# Mutational analysis of a nanobody interface

The target was a YCII-related domain-containing protein.

Target sequence: MIHHTMIVAFDHPIPASELDQYLKEFEELAQGFDPVESVTTRPHIRVPGDDHAPVAVASAVLQLRVRDLDALNATFTMPGAADLIKRWQSRHPYKAVWVNHEPLE

Starting nanobody, numbered sequentially along the chain: EVQLLESGGGEVQPGGSLRLSCAASGFTFSDYNMSWYRQAPGKQREWVSVITSSGRGYYAESVKGRFTISRDNAKNTLYLQMSSLRAEDTAVYYCAKPFDGYDPDGKVYWGQGTLVTVKP

Predicted starting complex, target first:
Amino acid sequence: MIHHTMIVAFDHPIPASELDQYLKEFEELAQGFDPVESVTTRPHIRVPGDDHAPVAVASAVLQLRVRDLDALNATFTMPGAADLIKRWQSRHPYKAVWVNHEPLE
Amino acid sequence: EVQLLESGGGEVQPGGSLRLSCAASGFTFSDYNMSWYRQAPGKQREWVSVITSSGRGYYAESVKGRFTISRDNAKNTLYLQMSSLRAEDTAVYYCAKPFDGYDPDGKVYWGQGTLVTVKP
Repeated sequence: MIHHTMIVAFDHPIPASELDQYLKEFEELAQGFDPVESVTTRPHIRVPGDDHAPVAVASAVLQLRVRDLDALNATFTMPGAADLIKRWQSRHPYKAVWVNHEPLE
Repeated sequence: EVQLLESGGGEVQPGGSLRLSCAASGFTFSDYNMSWYRQAPGKQREWVSVITSSGRGYYAESVKGRFTISRDNAKNTLYLQMSSLRAEDTAVYYCAKPFDGYDPDGKVYWGQGTLVTVKP
């Protein structure tokens, strides 16, 4: 079992409803894709301590769970992903980082 | 330039079988995942199946157990074996080199399509 964990940070604050829509669209694409065992997304929980972040505070975390390396490779060809990325980058520019890792205990 | 040419479409009765082929050129076929999509009249194009460069197939729920994707890297050819065909499988079937996050241009390449008609 392998996790693909992505952290997204929108360049500027966006309404919570916009973030929820982005996360829902991502979940719908991933849930319909055979290589994906499960998908989980969560928005950032804002706290006053965020004002002191030395670099950045991200907007959300998105996680795919896949069986093996072959299924992981298939997720980079997920149907609809290119369109989703293009639309949301145009609507609200964002940066993303990701890590592929074993499940966290 | 990427070129994809589908063949093998035709008319078939419900419960019947067809085998689609896609001849690929203009890229190192064995390095890439390959997909089949379909578009029924008046509907959006939908994903059917993907086969990884290592040869493992994945399927949309609607075709799982009935369709088998395969590839012959020596012939640069993608296949779709369709069995237990239903009226709802009637569509134009497209071979695709799918979006690949490692591909610099990040775009999907399409063939011209081959029509599959399942008679009611």

All structures and effects on binding were computational predictions, not measurements.

1. The Pro98Ala/Gly106Lys variant was assessed for binding and predicted to bind about as strongly as the starting nanobody. In CDR3, Pro98 had rested against target Thr77, which alanine only grazed, and Lys106 lost glycine's marginal contact with target Ala82. Binder Asn33 lost its hydrogen bond to target Thr77 while binder Ser53 gained one to target Asn73, perhaps in compensation. The starting nanobody remained the working design.

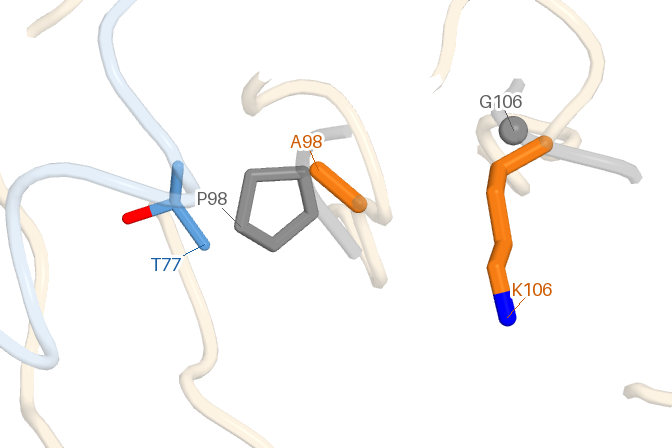
Pro98Ala and Gly106Lys are shown with target Thr77, with old side chains in gray, new ones in orange and the target in blue. Throughout, dashed lines are the polar contacts of just the one model drawn; some don't hold up in repeat predictions, and the text doesn't count them.

2. For the Tyr58Met/Pro98Tyr variant, predicted binding deteriorated sharply. Tyr58, in CDR2, had lain against target Asp34, Pro35, Ala71 and Ala74 and hydrogen-bonded to Asp70 and the Ala71 backbone. The variant could not be placed reliably and was dropped. Flexible methionine may have been a poor substitute for a flat ring, or Tyr98 may have crowded target Thr77.

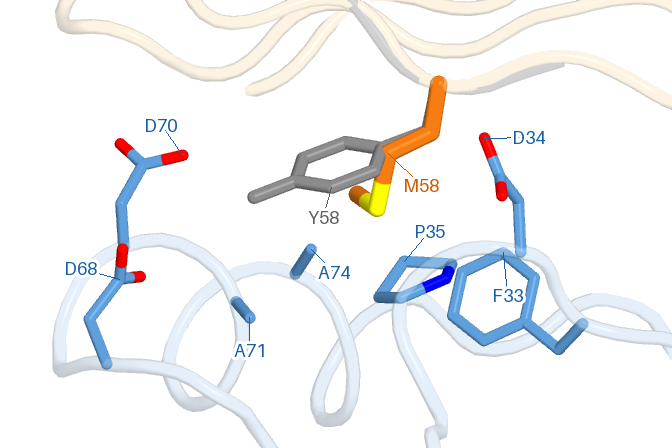
Tyr58Met is overlaid on the earlier pose, near target Asp34, Pro35, Ala71 and Ala74.

3. Per the model, Thr52Lys/Arg56Lys probably impaired recognition of the target severely. Thr52 had hydrogen-bonded to target Asp70, and Arg56 had formed a salt bridge with target Asp68. No dependable complex emerged, which suggested that positive charge alone did not satisfy this acidic patch. Neither mutation was kept.

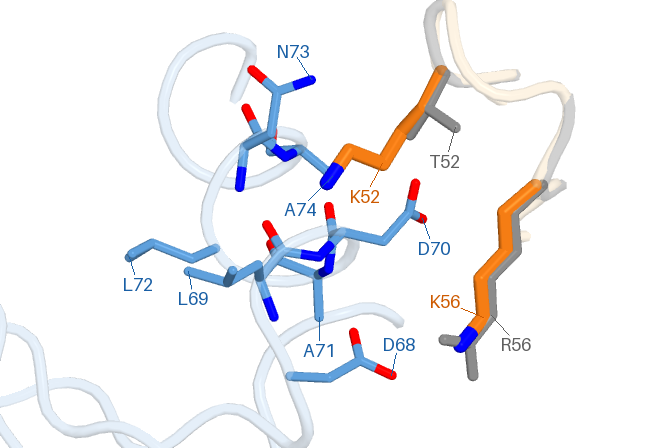
Thr52Lys and Arg56Lys are overlaid on the earlier pose, near target Asp68, Asp70 and Ala74.

4. The modelled interaction between the target and the Tyr58Phe/Asp100Leu variant benefited. Phe58 gave up tyrosine's hydrogen bonds but still covered target Asp34, Pro35, Asp70, Ala71 and Ala74, implying that the ring mattered more than the hydroxyl. Binder Thr52 also lost its hydrogen bond to target Asp70, and Leu100, like the aspartate before it, only brushed target Phe76. The contacts therefore did not explain the gain. This variant became the working design.

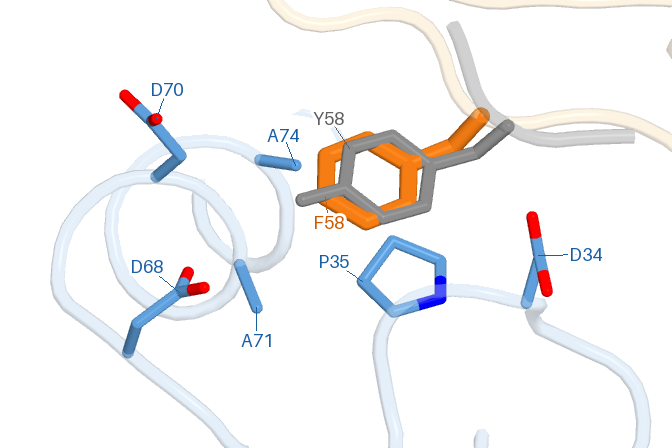
Tyr58Phe is shown with target Asp34, Pro35, Asp70, Ala71 and Ala74.

5. Ser53Arg/Phe58Leu yielded a binder expected to grip the target far less firmly than the working design. It had no trustworthy bound structure and was set aside. Leucine, though hydrophobic, may have failed to cover the surface beneath Phe58, or arginine may have been too large where Ser53 had skimmed target Asn73.

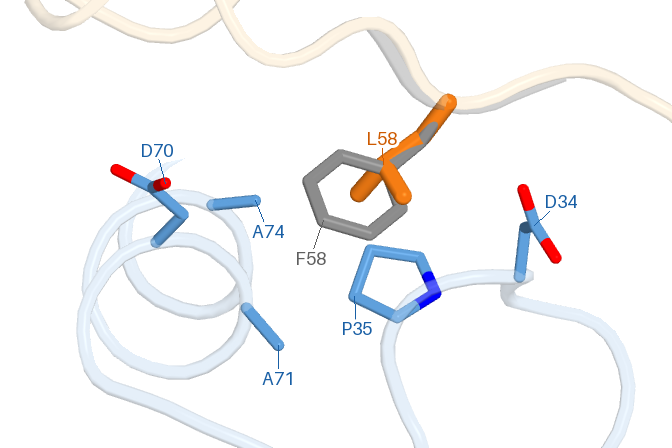
Phe58Leu is overlaid on the earlier pose, near target Pro35, Ala71 and Ala74.

6. When assessed, the Arg56Asn/Phe58Arg variant was predicted to bind much less strongly than the working design. Arg56 had formed salt bridges with target Asp68 and Asp70, which neutral asparagine could not reproduce, and Arg58 would have put a charge against the target's proline and alanines. Without a reliable placement, these explanations remained inferences. The variant was discarded.

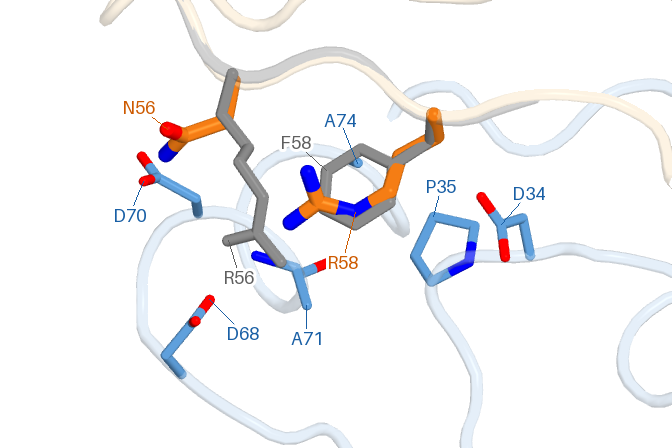
Arg56Asn and Phe58Arg are overlaid on the earlier pose, near target Pro35, Asp68 and Asp70.

7. For the Thr52Val/Gly101Tyr/Tyr102Phe variant, computed binding improved. In the working design, neither Gly101 nor Tyr102 had held a consistent contact. Tyr101 now lay against target Phe76 and Ile85, hydrogen-bonded to His4 and paired its backbone with that of Phe76, while Phe102 met target Trp98. Val52, shaped like threonine but nonpolar, added target Asp70 and Asn73 to the existing Ala74 contact. Burial of more hydrophobic surface plausibly helped, although no single mutation could be credited. All three entered the working design.

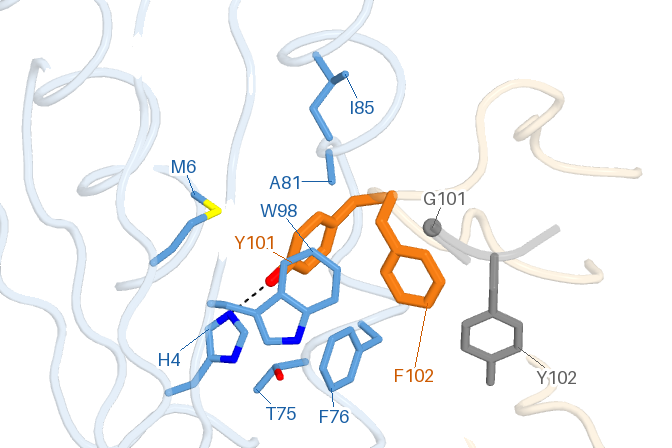
Gly101Tyr and Tyr102Phe are shown with target His4, Phe76, Ile85 and Trp98, with the old binder overlaid on the new pose.

8. According to the model, Phe58Lys/Tyr59Lys probably caused a large loss of recognition. Lys58 removed the ring that had covered target Pro35, Ala71 and Ala74. Tyr59 had bonded to target Asp34 through its backbone, as lysine could in principle do, so the loss of Phe58 seemed the likelier cause. The binding geometry was too uncertain to confirm this, and both mutations were dropped.

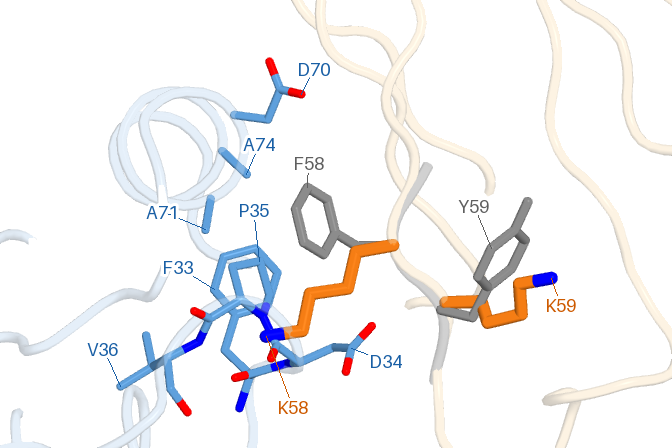
Phe58Lys and Tyr59Lys are overlaid on the earlier pose, near target Asp34, Pro35 and Ala71.

9. The predicted interaction between the target and the Val52Ile/Phe58Tyr variant suffered. The larger Ile52 kept contact with target Asp70 and Ala74 but lost Asn73. Tyr58 regained a hydrogen bond to the target's Ala71 backbone but no longer pressed against Asp70. The added bond apparently did not make up for the altered fit, and Val52 and Phe58 were retained.

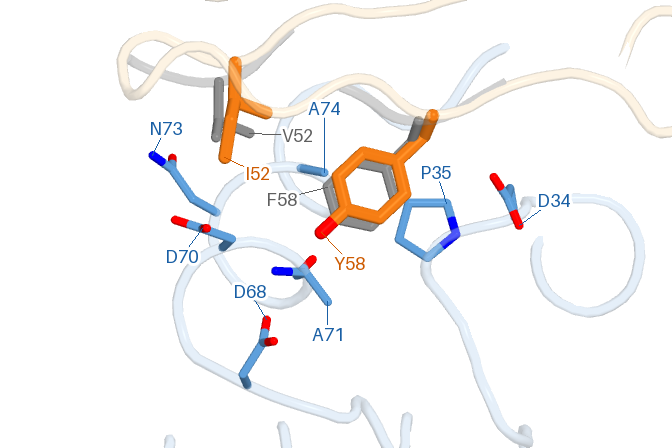
Val52Ile and Phe58Tyr are shown with target Asp70, Ala71, Asn73 and Ala74.

10. Ser54Asp/Arg56Leu produced a binder whose modelled grip was far weaker than that of the working design. Ser54 had hydrogen-bonded to target Asp70, beside the salt bridges made by binder Arg56. Adding a negative charge while removing a positive one probably repelled the target's aspartates, though no credible complex was obtained. The variant was not kept.

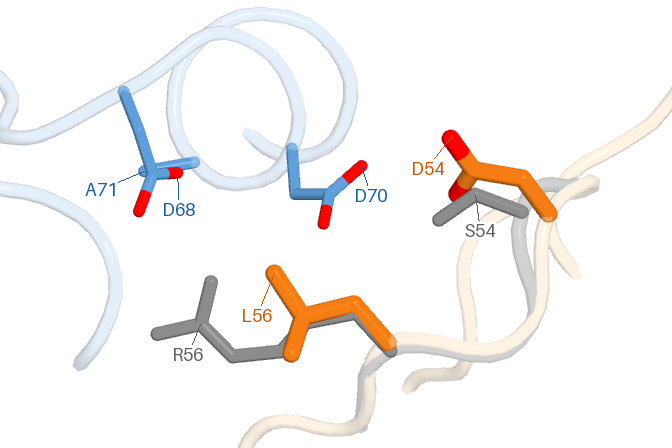
Ser54Asp and Arg56Leu are overlaid on the earlier pose, near target Asp68, Asp70 and Ala71.

11. On assessment, the Val52Ser/Phe58His variant was predicted to bind far less strongly than the working design. Val52 and Phe58 had both rested on target Asp70 and Ala74, and smaller, more polar side chains may have covered that stretch of helix poorly. The variant could not be positioned with confidence and was set aside.

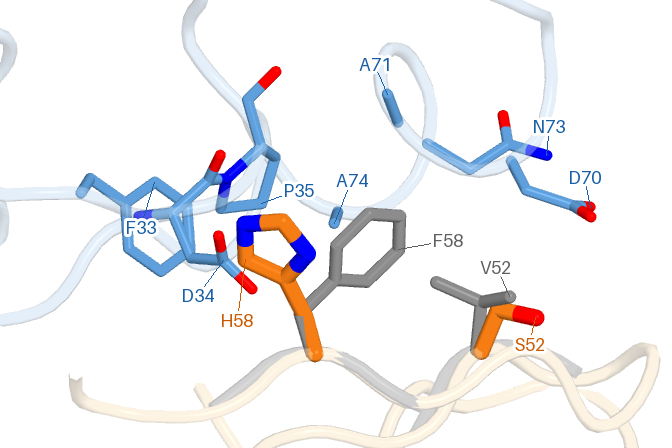
Val52Ser and Phe58His are overlaid on the earlier pose, near target Pro35, Asp70 and Ala74.

12. For the Val52Thr/Arg56Thr variant, binding was computed to deteriorate. Thr52 touched target Asp70 but lost valine's contacts with Asn73 and Ala74. Thr56 hydrogen-bonded to target Asp70 but, being short and neutral, formed neither of arginine's salt bridges. Either loss could have contributed, and the working design stood.

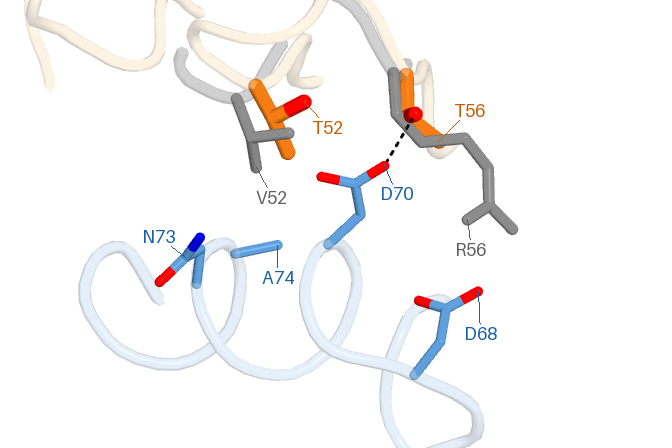
Val52Thr and Arg56Thr are shown with target Asp68, Asp70, Asn73 and Ala74.

13. Per the model, Asn33His/Tyr59Asn probably weakened recognition greatly. Asn33, in CDR1, had hydrogen-bonded to target Thr77 and the Asn73 backbone, whereas histidine touched both residues and bonded to neither. Asn59 preserved the backbone bond to target Asp34, but binder Tyr101 lost contact with target Ile85. The missing hydrogen bonds were a plausible cause, although a role for the Tyr59 ring could not be excluded. The variant was discarded.

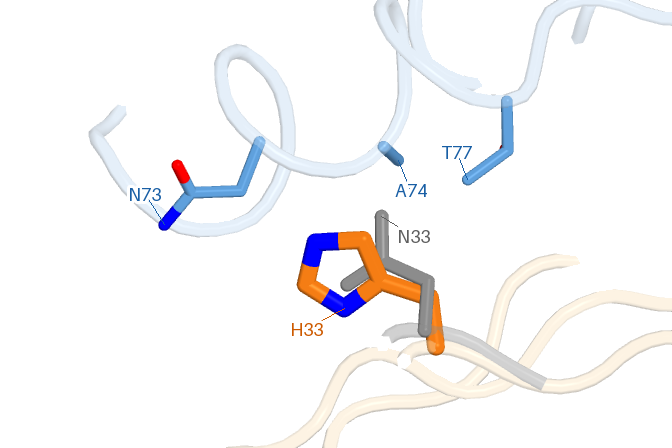
Asn33His is shown with target Asn73, Ala74 and Thr77.

14. With Phe99Pro/Pro104Leu, the predicted interaction benefited. Pro104 had made no lasting contact, but Leu104 lay against target Lys86 and Gln89, whose methylene groups offer nonpolar surface, and the backbone of binder Gly106 gained a hydrogen bond to that lysine. Pro99 kept contact with target Ala82 but gave up Ile85, and binder Tyr37 and Val50 lost contact with target Pro79 and Phe33, respectively. Relocating the proline may have reshaped CDR3 to reach farther along the target helix. Both mutations joined the working design.

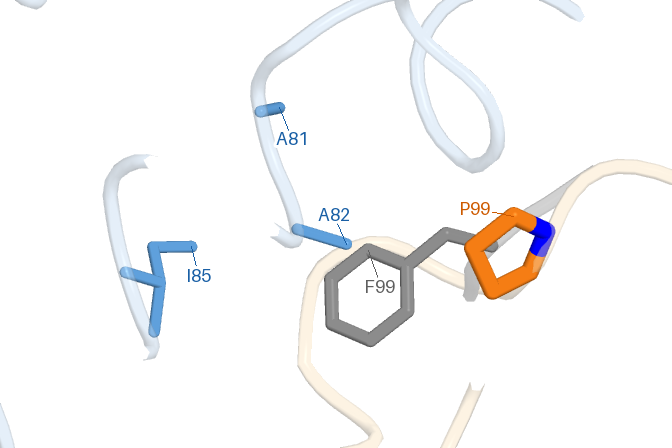
Phe99Pro is shown with target Ala81, Ala82 and Ile85.

15. Arg56Lys/Phe102Leu yielded a binder expected to hold the target less firmly than the working design. Lys56 touched target Asp70 but lost the salt bridges to it and Asp68, perhaps because a single amine cannot span them as arginine's broad guanidinium group can. Leu102 kept contact with target Trp98 but lost Phe76. Binder Tyr101 gained a contact with target Thr75, evidently too little to compensate, and the variant was dropped.

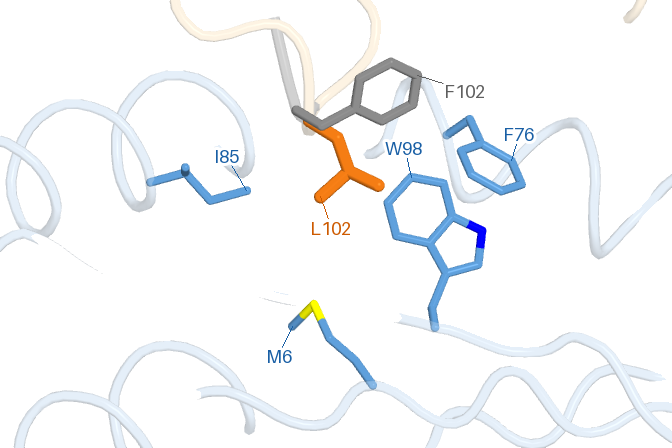
Phe102Leu is shown with target Met6, Phe76, Ile85 and Trp98.

16. The Pro99Tyr/Leu100Gly/Leu104Pro variant was predicted to bind much less strongly than the working design. Tyr99 lost contact with target Ala82, Gly100 only grazed target Phe76 where leucine had come to rest, and Pro104 no longer engaged target Lys86 or Gln89. The hydrogen bonds from binder Tyr101 to target His4 and from binder Gly106 to target Lys86 also disappeared, suggesting that much of CDR3 had shifted. These mutations were not kept.

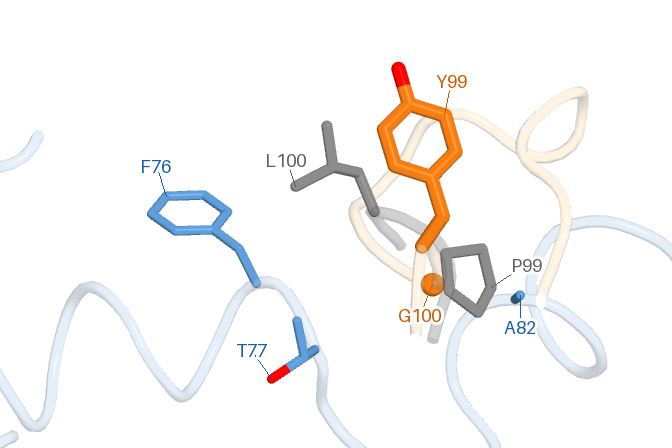
Pro99Tyr and Leu100Gly are shown with target Phe76, Thr77 and Ala82.

The best design was variant 14, which carried Thr52Val, Tyr58Phe, Phe99Pro, Asp100Leu, Gly101Tyr, Tyr102Phe and Pro104Leu. Its interface was modelled with confidence, and it was predicted to bind far better than the starting nanobody.

Final sequence: EVQLLESGGGEVQPGGSLRLSCAASGFTFSDYNMSWYRQAPGKQREWVSVIVSSGRGFYAESVKGRFTISRDNAKNTLYLQMSSLRAEDTAVYYCAKPPLYFDLDGKVYWGQGTLVTVKP

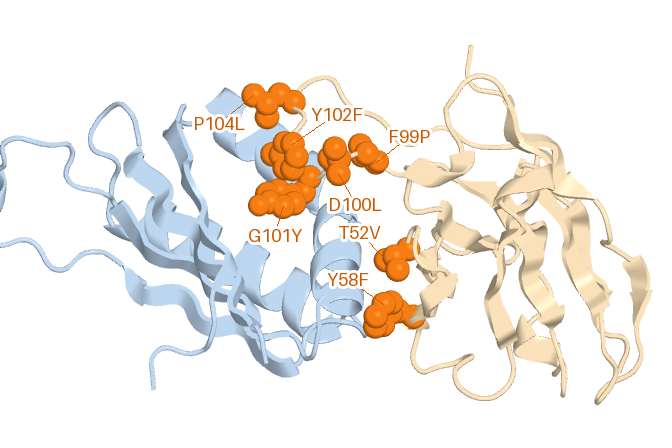
The final complex is shown with the target in pale blue, the binder in pale orange and the side chains that differ from the start as orange spheres.

In the binder's CDR2, the predictions favored phenylalanine at 58 over target Pro35, Ala71 and Ala74, a compact valine at 52, and Ser54 and Arg56 facing the acidic patch of target Asp68 and Asp70. In CDR3 they favored proline at 99, leucine at 100, aromatic rings at 101 and 102 against target Phe76, Ile85 and Trp98, and leucine at 104 beside target Lys86 and Gln89. Binder Asn33 supplied hydrogen bonds to target Asn73 and Thr77. In the unmutated framework, Trp47 lay against target Phe33 and Pro79, and Lys64 paired with target Asp34.

Because mutations were always made together, individual preferences remained inferences. Even so, the predictions disfavored every variant that replaced binder Arg56 or Asn33, removed the six-membered ring at 58, or stripped CDR3 of its new hydrophobic contacts.